Biochemist: The target is a bacterial protein containing a nucleoside 2-deoxyribosyltransferase domain. What is the binding site like?

Structural biologist: It is a largely helical, hydrophobic surface with charged residues and loops around it. The structures and binding effects we discuss are all computed, and none has been tested experimentally.

Biochemist: The target sequence is MRSVFLAGSIEMGVATDWQTQITNELGEDVAILNPRRDEWDASWRQSIDEPRFREQVEWELDNLDRADVIAMWFVPETKSPITLLELGLHARGGRLIVGCPDGYWRKGNIEVVCARHAIPLVGDWATFVAAVRARLT

The starting minibinder, our first reference, is NPDLDDAFFFITMAVAAAWEKFSPEDKAKAYALIRRLDEAEYGGDEEEEREFLSALLDLLEENDPDFDPEFAALIRRKLANS

How do they meet?

Structural biologist: The binder's first helix lies along the target's Leu84, Leu85 and Trp105, with acidic side chains pairing with Lys79 and Arg106. Its second helix covers target Phe53, Val57, Pro81 and Ile82, and reaches Glu60 and Glu86.

Biochemist: What happens with the binder mutations Phe9Met/Ala16Glu/Ile34Val/Tyr42Arg?

Structural biologist: Predicted binding is far weaker, and the candidate cannot be placed reliably on the target. In the reference, Phe9 touches target Leu84, Arg106 and Asn109, Ala16 faces Gly88, Ile34 meets Pro81, Ile82 and Leu85, and Tyr42 lies against the Met12 loop. No one mutation can be blamed.

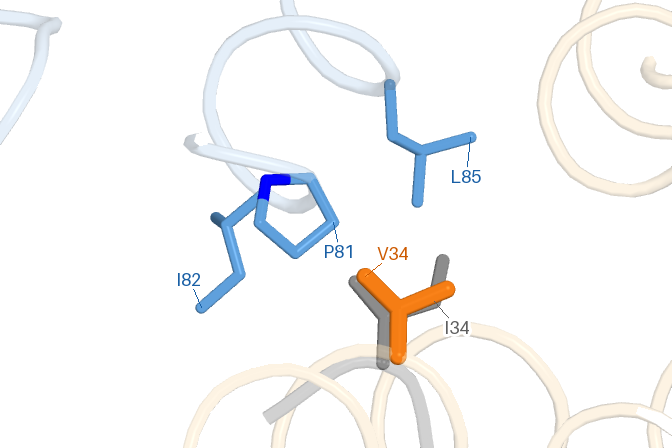
Ile34Val near Pro81, Ile82 and Leu85, with the old side chain gray, the new one orange and target residues blue. Here and below, any dashes link polar atoms that lie close in one sampled model; the text follows the consensus of the predictions, so the two can differ.

Biochemist: What about Ala28Lys alone?

Structural biologist: Predicted affinity is about the same, so the reference stays. Alanine touches target Ile48, whereas lysine forms a salt bridge with Glu58 but approaches the positive Arg54. Attraction and repulsion may cancel.

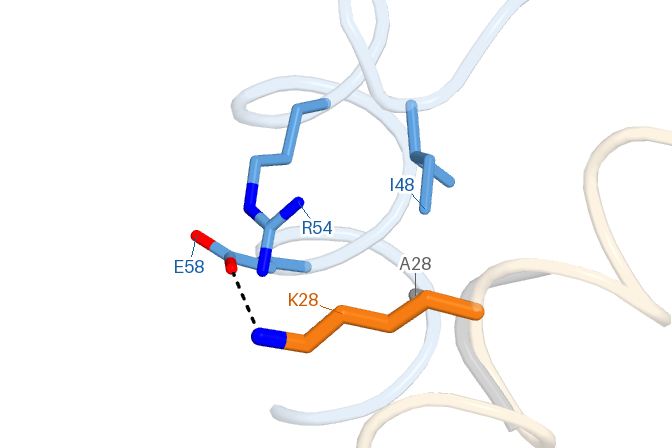
Ala28Lys with target Ile48, Arg54 and Glu58.

Biochemist: And Thr12Val, on the first helix?

Structural biologist: It comes out ahead in the prediction and becomes the reference. Valine keeps threonine's contacts with target Leu84 and Leu85 and adds Pro81. Exchanging a hydroxyl for a methyl preserves the branched shape and probably suits these nonpolar neighbors better.

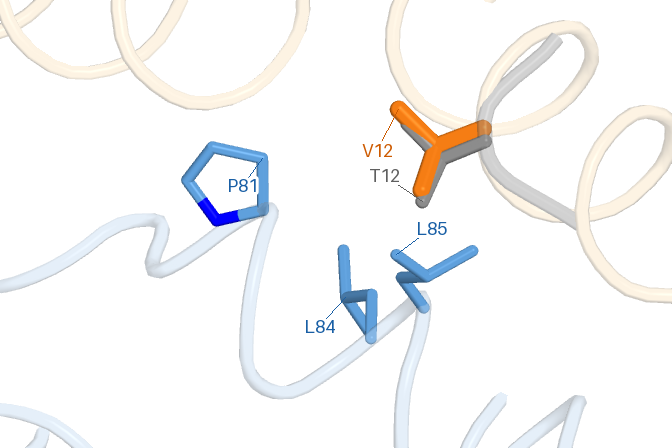
Thr12Val with target Pro81, Leu84 and Leu85.

Biochemist: How does Val12Ala compare?

Structural biologist: It is predicted to bind much more weakly. Alanine only grazes target Leu85 and loses Pro81 and Leu84, while binder Ala16 and Trp19 also lose Leu85. Being nonpolar seems insufficient without the bulk to fill the space, so valine stays.

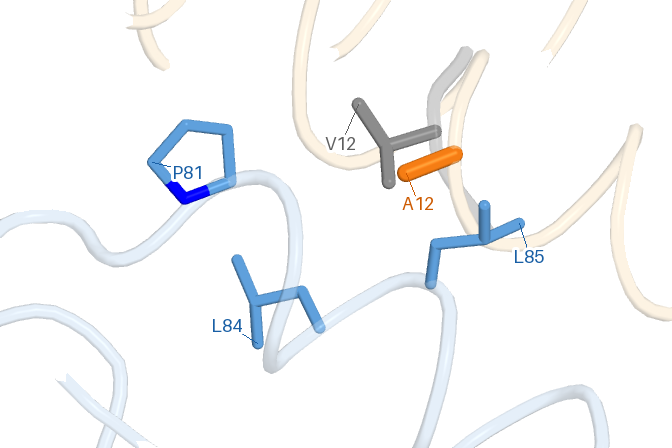
Val12Ala with target Pro81, Leu84 and Leu85.

Biochemist: On the second helix, what does Asp38Trp do?

Structural biologist: It is computed to be strongly unfavorable and is dropped. Aspartate sits against target Met12 and Pro81, near the like-charged Glu11. With tryptophan, the binder docks differently and the new ring finds no lasting contact, suggesting that it does not fit the original arrangement.

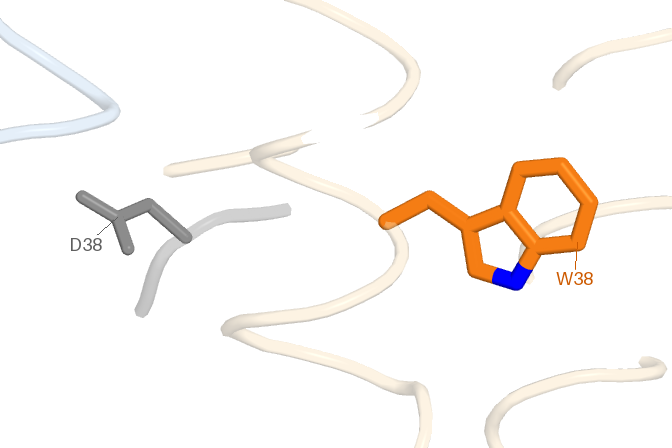
Asp38Trp with the old binder laid onto the new pose and no target residue close enough to draw.

Biochemist: Consider Phe9Tyr/Lys29Arg/Ala32Ser/Arg36Tyr.

Structural biologist: Predicted binding is essentially unchanged, as is the reference. Tyr9 keeps phenylalanine's partners, and Arg29 touches target Ile48 as lysine does. Ser32 adds Ile48 to its Phe53 contact, while Tyr36 gains hydrogen bonds to the backbone of target Gln46 and Ser47. Together, the extra contacts bring no evident benefit.

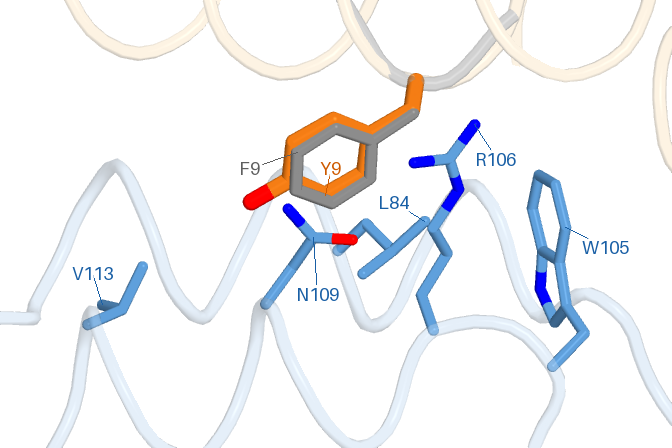
Phe9Tyr with target Leu84, Trp105, Arg106 and Asn109.

Biochemist: How does Asp5Ala/Phe9Ala/Ile34Val/Arg35Ser fare?

Structural biologist: It comes out far behind in the prediction and is discarded. Ala5 loses the salt bridge to target Lys79, Ala9 loses Leu84 and Asn109, and Ser35 loses Ile82 and the Glu60 salt bridge. Val34 retains isoleucine's partners. The other truncations look more suspect, but their effects cannot be separated.

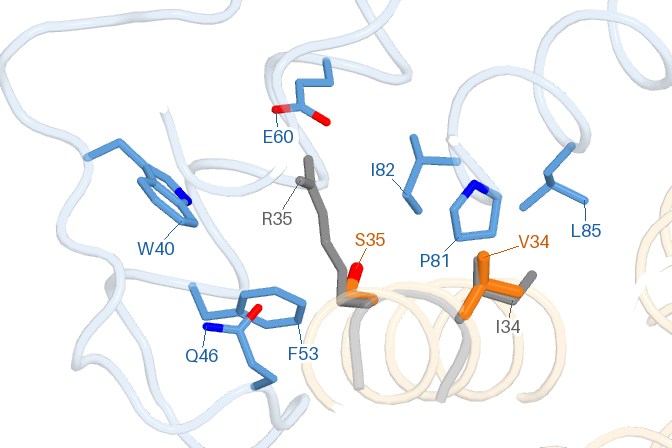
Arg35Ser and Ile34Val with target Phe53, Glu60, Pro81, Ile82 and Leu85.

Biochemist: And Ala28Lys/Ile34Val/Arg35Lys/Arg36Gln?

Structural biologist: Predicted affinity is higher, and this candidate becomes the reference. Lys35 keeps arginine's salt bridge to target Glu60 and its contacts with Phe53 and Ile82, while adding packing against Val57 and Glu60. Gln36 gains a hydrogen bond to the Gln46 backbone, Lys28 pairs with Glu58, and Val34 keeps its neighbors. Elsewhere, binder Tyr31 gains target Leu64, though Val12 loses Pro81. This comparison alone cannot divide the credit.

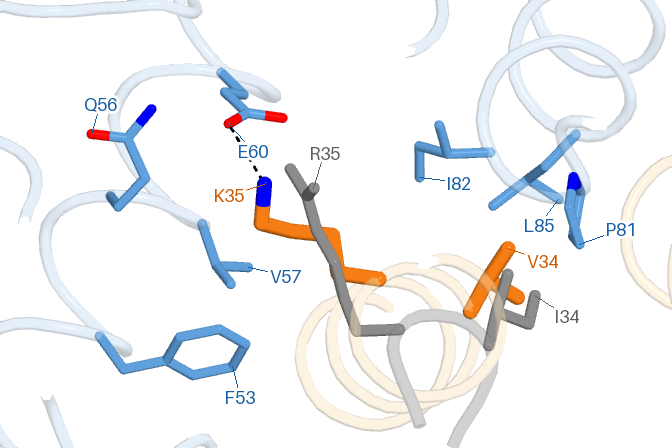
Arg35Lys and Ile34Val with target Phe53, Val57, Glu60, Pro81, Ile82 and Leu85.

Biochemist: From there, what does Lys35Gln give?

Structural biologist: Weaker predicted binding, so lysine stays. Glutamine still touches target Phe53 and Ile82, but loses Val57 and replaces the Glu60 salt bridge with a hydrogen bond. Both charge and packing may contribute.

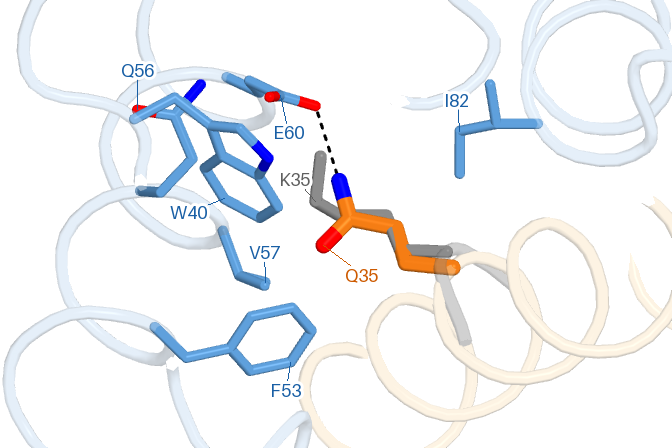
Lys35Gln with target Phe53, Val57, Glu60 and Ile82.

Biochemist: What about Asp38Ile?

Structural biologist: Predicted affinity is far lower, with no dependable binding arrangement, so aspartate remains. In this reference it rests against target Pro81 and Ile82 and hydrogen-bonds to the Ile82 backbone. Isoleucine cannot make that bond. Taken with the tryptophan result, this suggests a small polar group belongs here despite the hydrophobic neighbors.

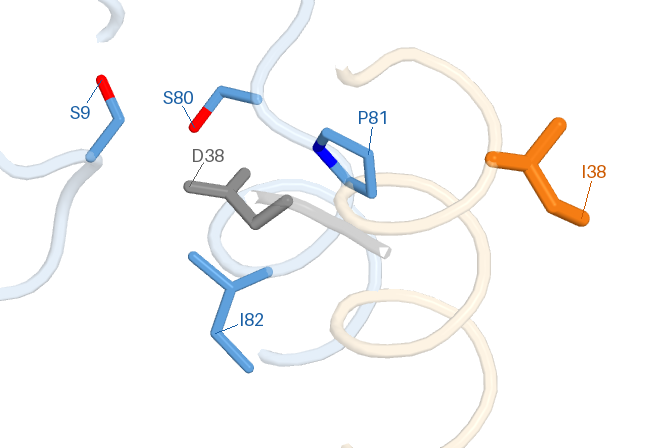
Asp38Ile laid onto the earlier design's pose, with target Ser9, Ser80, Pro81 and Ile82.

Biochemist: Take Phe9Asp/Ala16Ser/Glu25Asp/Ala32Phe.

Structural biologist: The combination is computed to be highly unfavorable and is not kept. Asp9 gains a salt bridge to target Arg106 and a hydrogen bond to Asn109, but gives up Leu84 and Trp105. Binder Asp6 loses its own Arg106 pairing, and the shorter Asp25 loses target Arg54. Ser16 still meets Gly88, and Phe32 adds Ser47. The new contacts apparently cannot offset the combined losses.

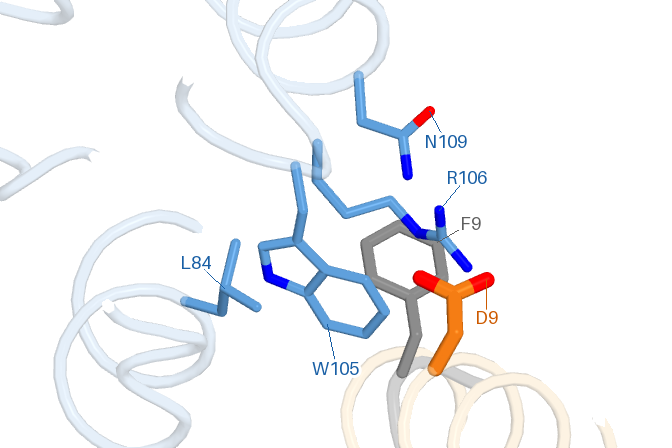
Phe9Asp with target Leu84, Trp105, Arg106 and Asn109.

Biochemist: And Phe9Arg by itself?

Structural biologist: The candidate is predicted to bind more weakly, so Phe9 stays. Arginine loses target Leu84, Trp105 and Asn109 and puts a positive charge beside Arg106. Lost aromatic packing is a plausible cause, perhaps compounded by repulsion.

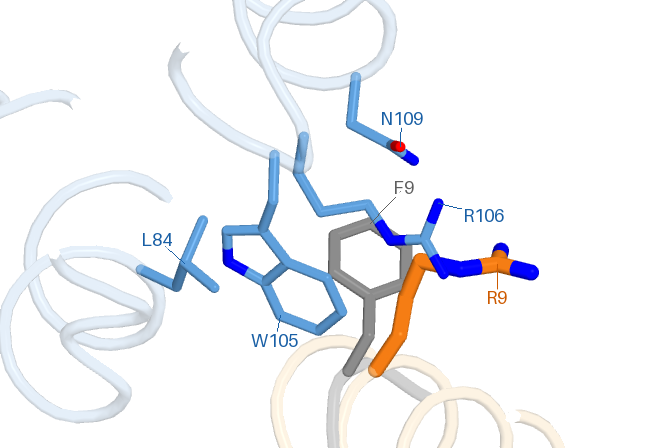
Phe9Arg with target Leu84, Trp105, Arg106 and Asn109.

Biochemist: What comes of Phe8Met/Val34Thr/Gln36Arg/Glu41Ala?

Structural biologist: It comes out about level in the prediction, leaving the reference in place. Met8 holds target Lys79 and Pro81 but loses Trp105, and Ala41 only brushes Lys79, which glutamate lies against. Thr34 and Arg36 preserve their predecessors' contacts. These positions seem tolerant, at least in this combination.

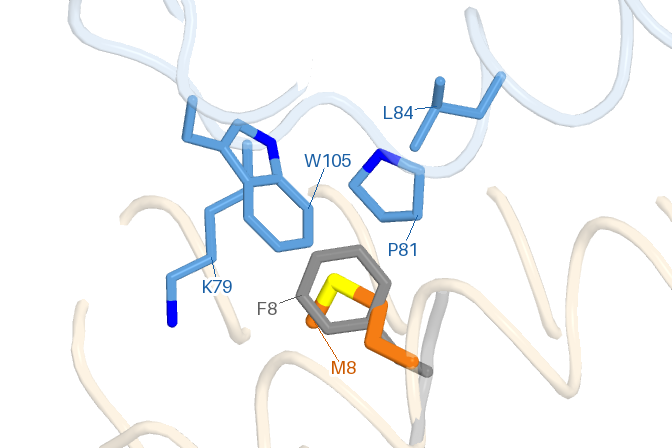
Phe8Met with target Lys79, Pro81, Leu84 and Trp105.

Biochemist: Does Asp6Glu change anything?

Structural biologist: Predicted affinity hardly moves, and the mutation is not adopted. Aspartate forms a salt bridge with target Arg106, whereas glutamate scarcely reaches it. That pairing therefore seems to contribute little.

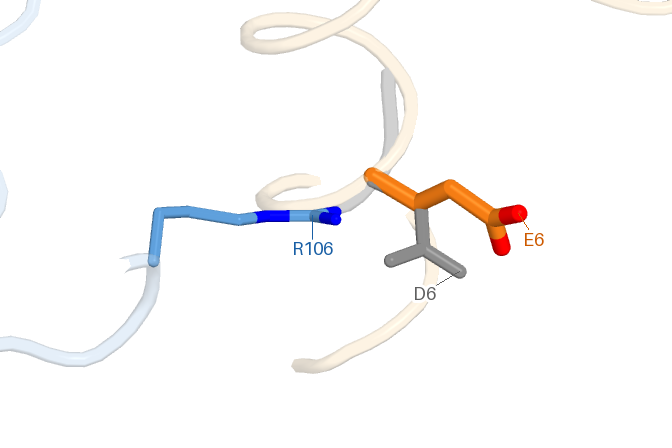
Asp6Glu with target Arg106.

Biochemist: What about Lys35Arg, restoring the starting residue?

Structural biologist: It comes out behind in the prediction, so lysine remains. Arginine keeps the salt bridge to target Glu60 and adds Ile10, but loses Val57. Binder Asp38 also loses its hydrogen bond to the Ile82 backbone, and Tyr31 loses Leu64. With charge preserved, lysine's slimmer shape seems to matter, which supports a role for it in the earlier combined gain.

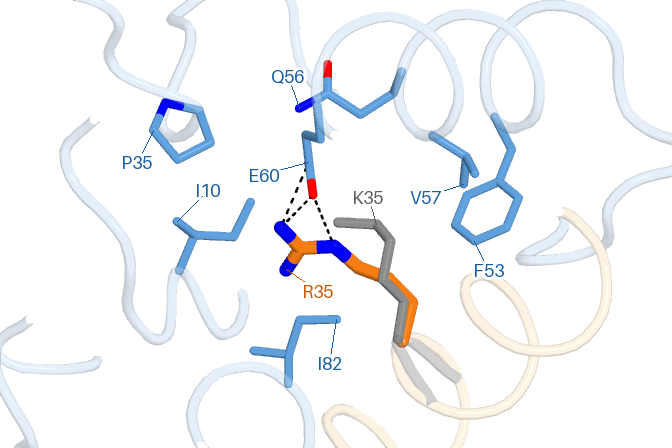
Lys35Arg with target Ile10, Phe53, Val57, Glu60 and Ile82.

Biochemist: How does Tyr31Leu do?

Structural biologist: Predicted binding is weaker, and tyrosine stays. Its ring lies among target Val57, Leu61, Leu64, Ile82 and Leu85, and its hydroxyl hydrogen-bonds to Glu60 and Glu86. Leucine keeps only Val57 and Leu61, so it probably falls short in both reach and polar bonding.

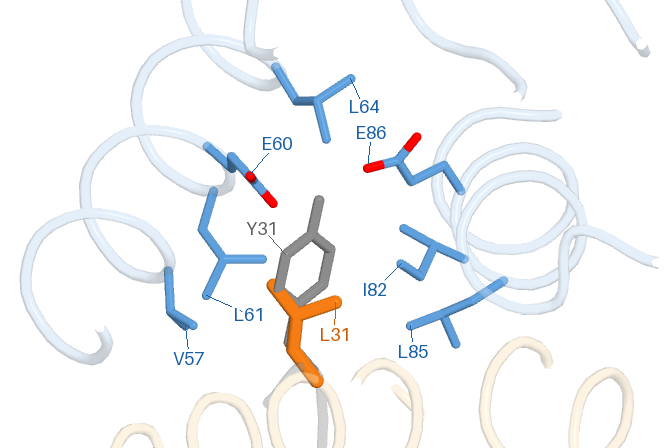
Tyr31Leu with target Val57, Glu60, Leu61, Leu64, Ile82, Leu85 and Glu86.

Biochemist: And Val12Ile?

Structural biologist: It is predicted to bind about as tightly, and valine is retained. Isoleucine keeps target Leu84 and Leu85 and regains Pro81, while binder Met13 loses Leu84. There appears to be room for another carbon, but no net reward.

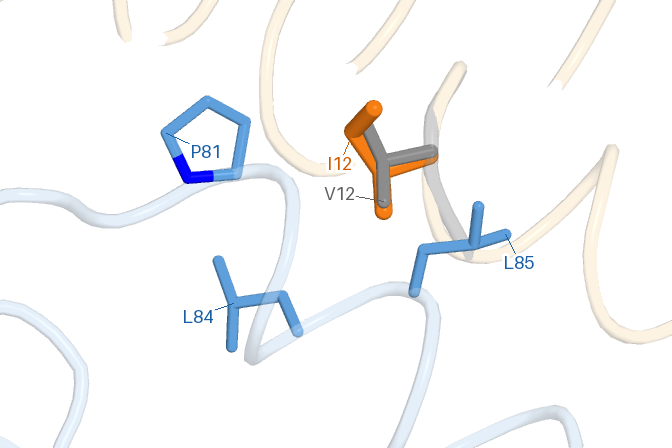
Val12Ile with target Pro81, Leu84 and Leu85.

Biochemist: What is the outcome of Phe9Thr/Ala16Gly/Lys28Ile/Val34Met?

Structural biologist: Predicted affinity is much lower, so the reference stands. Thr9 hydrogen-bonds to target Arg106 but loses Leu84, Trp105 and Asn109. Gly16 loses Gly88, Ile28 gives up the Glu58 salt bridge, and Met34 loses Pro81. Glycine may also loosen the helix. Losing the ring at binder position 9 fits the earlier results, though it is not isolated here.

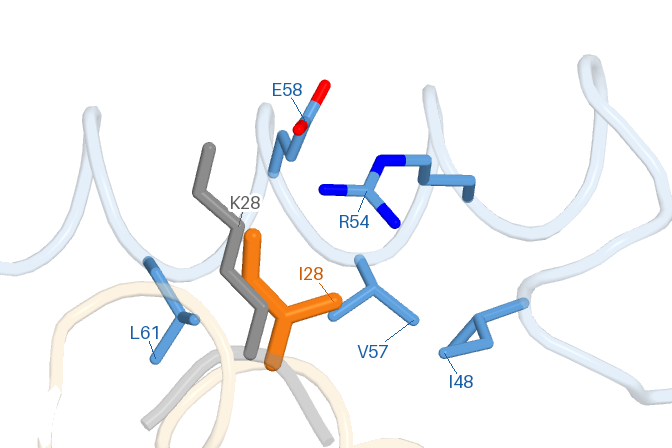
Lys28Ile with target Ile48, Arg54, Val57, Glu58 and Leu61.

Biochemist: What does Tyr31Met do?

Structural biologist: It is computed to be unfavorable and is not kept. Of tyrosine's partners, methionine retains only target Val57 and Leu85, with no hydrogen bonds to Glu60 or Glu86. Like leucine, it seems unable to serve both the hydrophobic and acidic parts of this pocket.

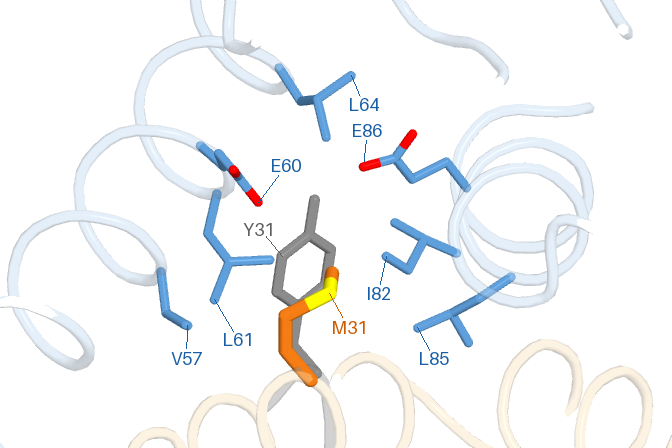
Tyr31Met with target Val57, Glu60, Leu61, Leu64, Ile82, Leu85 and Glu86.

Biochemist: Which design is best overall?

Structural biologist: The one carrying Thr12Val/Ala28Lys/Ile34Val/Arg35Lys/Arg36Gln. It is predicted to bind far more tightly than the start, and its interface is modeled with confidence.

Its sequence is NPDLDDAFFFIVMAVAAAWEKFSPEDKKKAYALVKQLDEAEYGGDEEEEREFLSALLDLLEENDPDFDPEFAALIRRKLANS

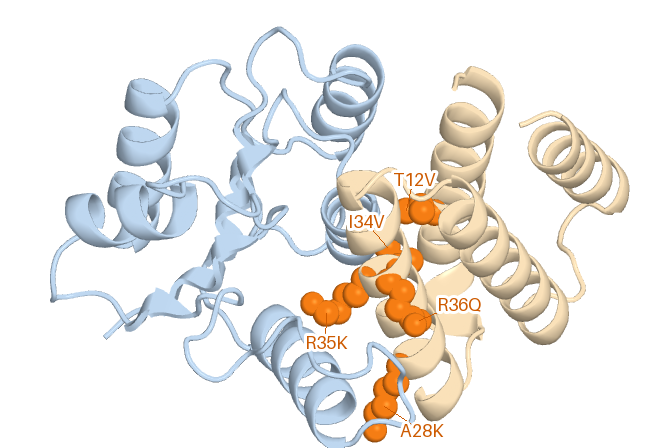
The final complex, with the target pale blue, the binder pale orange and side chains that differ from the start as orange spheres.

Biochemist: So what does this target want from a binder?

Structural biologist: On the first helix, the predictions favor an aromatic ring at position 9, against target Leu84, Trp105 and Arg106, and valine or isoleucine at position 12, against Leu84 and Leu85. On the second, they favor tyrosine at 31, filling the hydrophobic pocket while bonding to target Glu60 and Glu86. They also favor lysine at 35, lying across target Phe53, Val57 and Ile82 to reach Glu60, and aspartate at 38, beside the Ile82 backbone.

Binder positions 6 and 28 look more forgiving, as do 8, 34 and 36, though those only change in combinations. The predictions argue against shrinking position 12 to alanine, putting bulky hydrophobic residues at 38, replacing the rings at 9 or 31 with nonaromatic side chains, or exchanging Lys35 for glutamine or even arginine.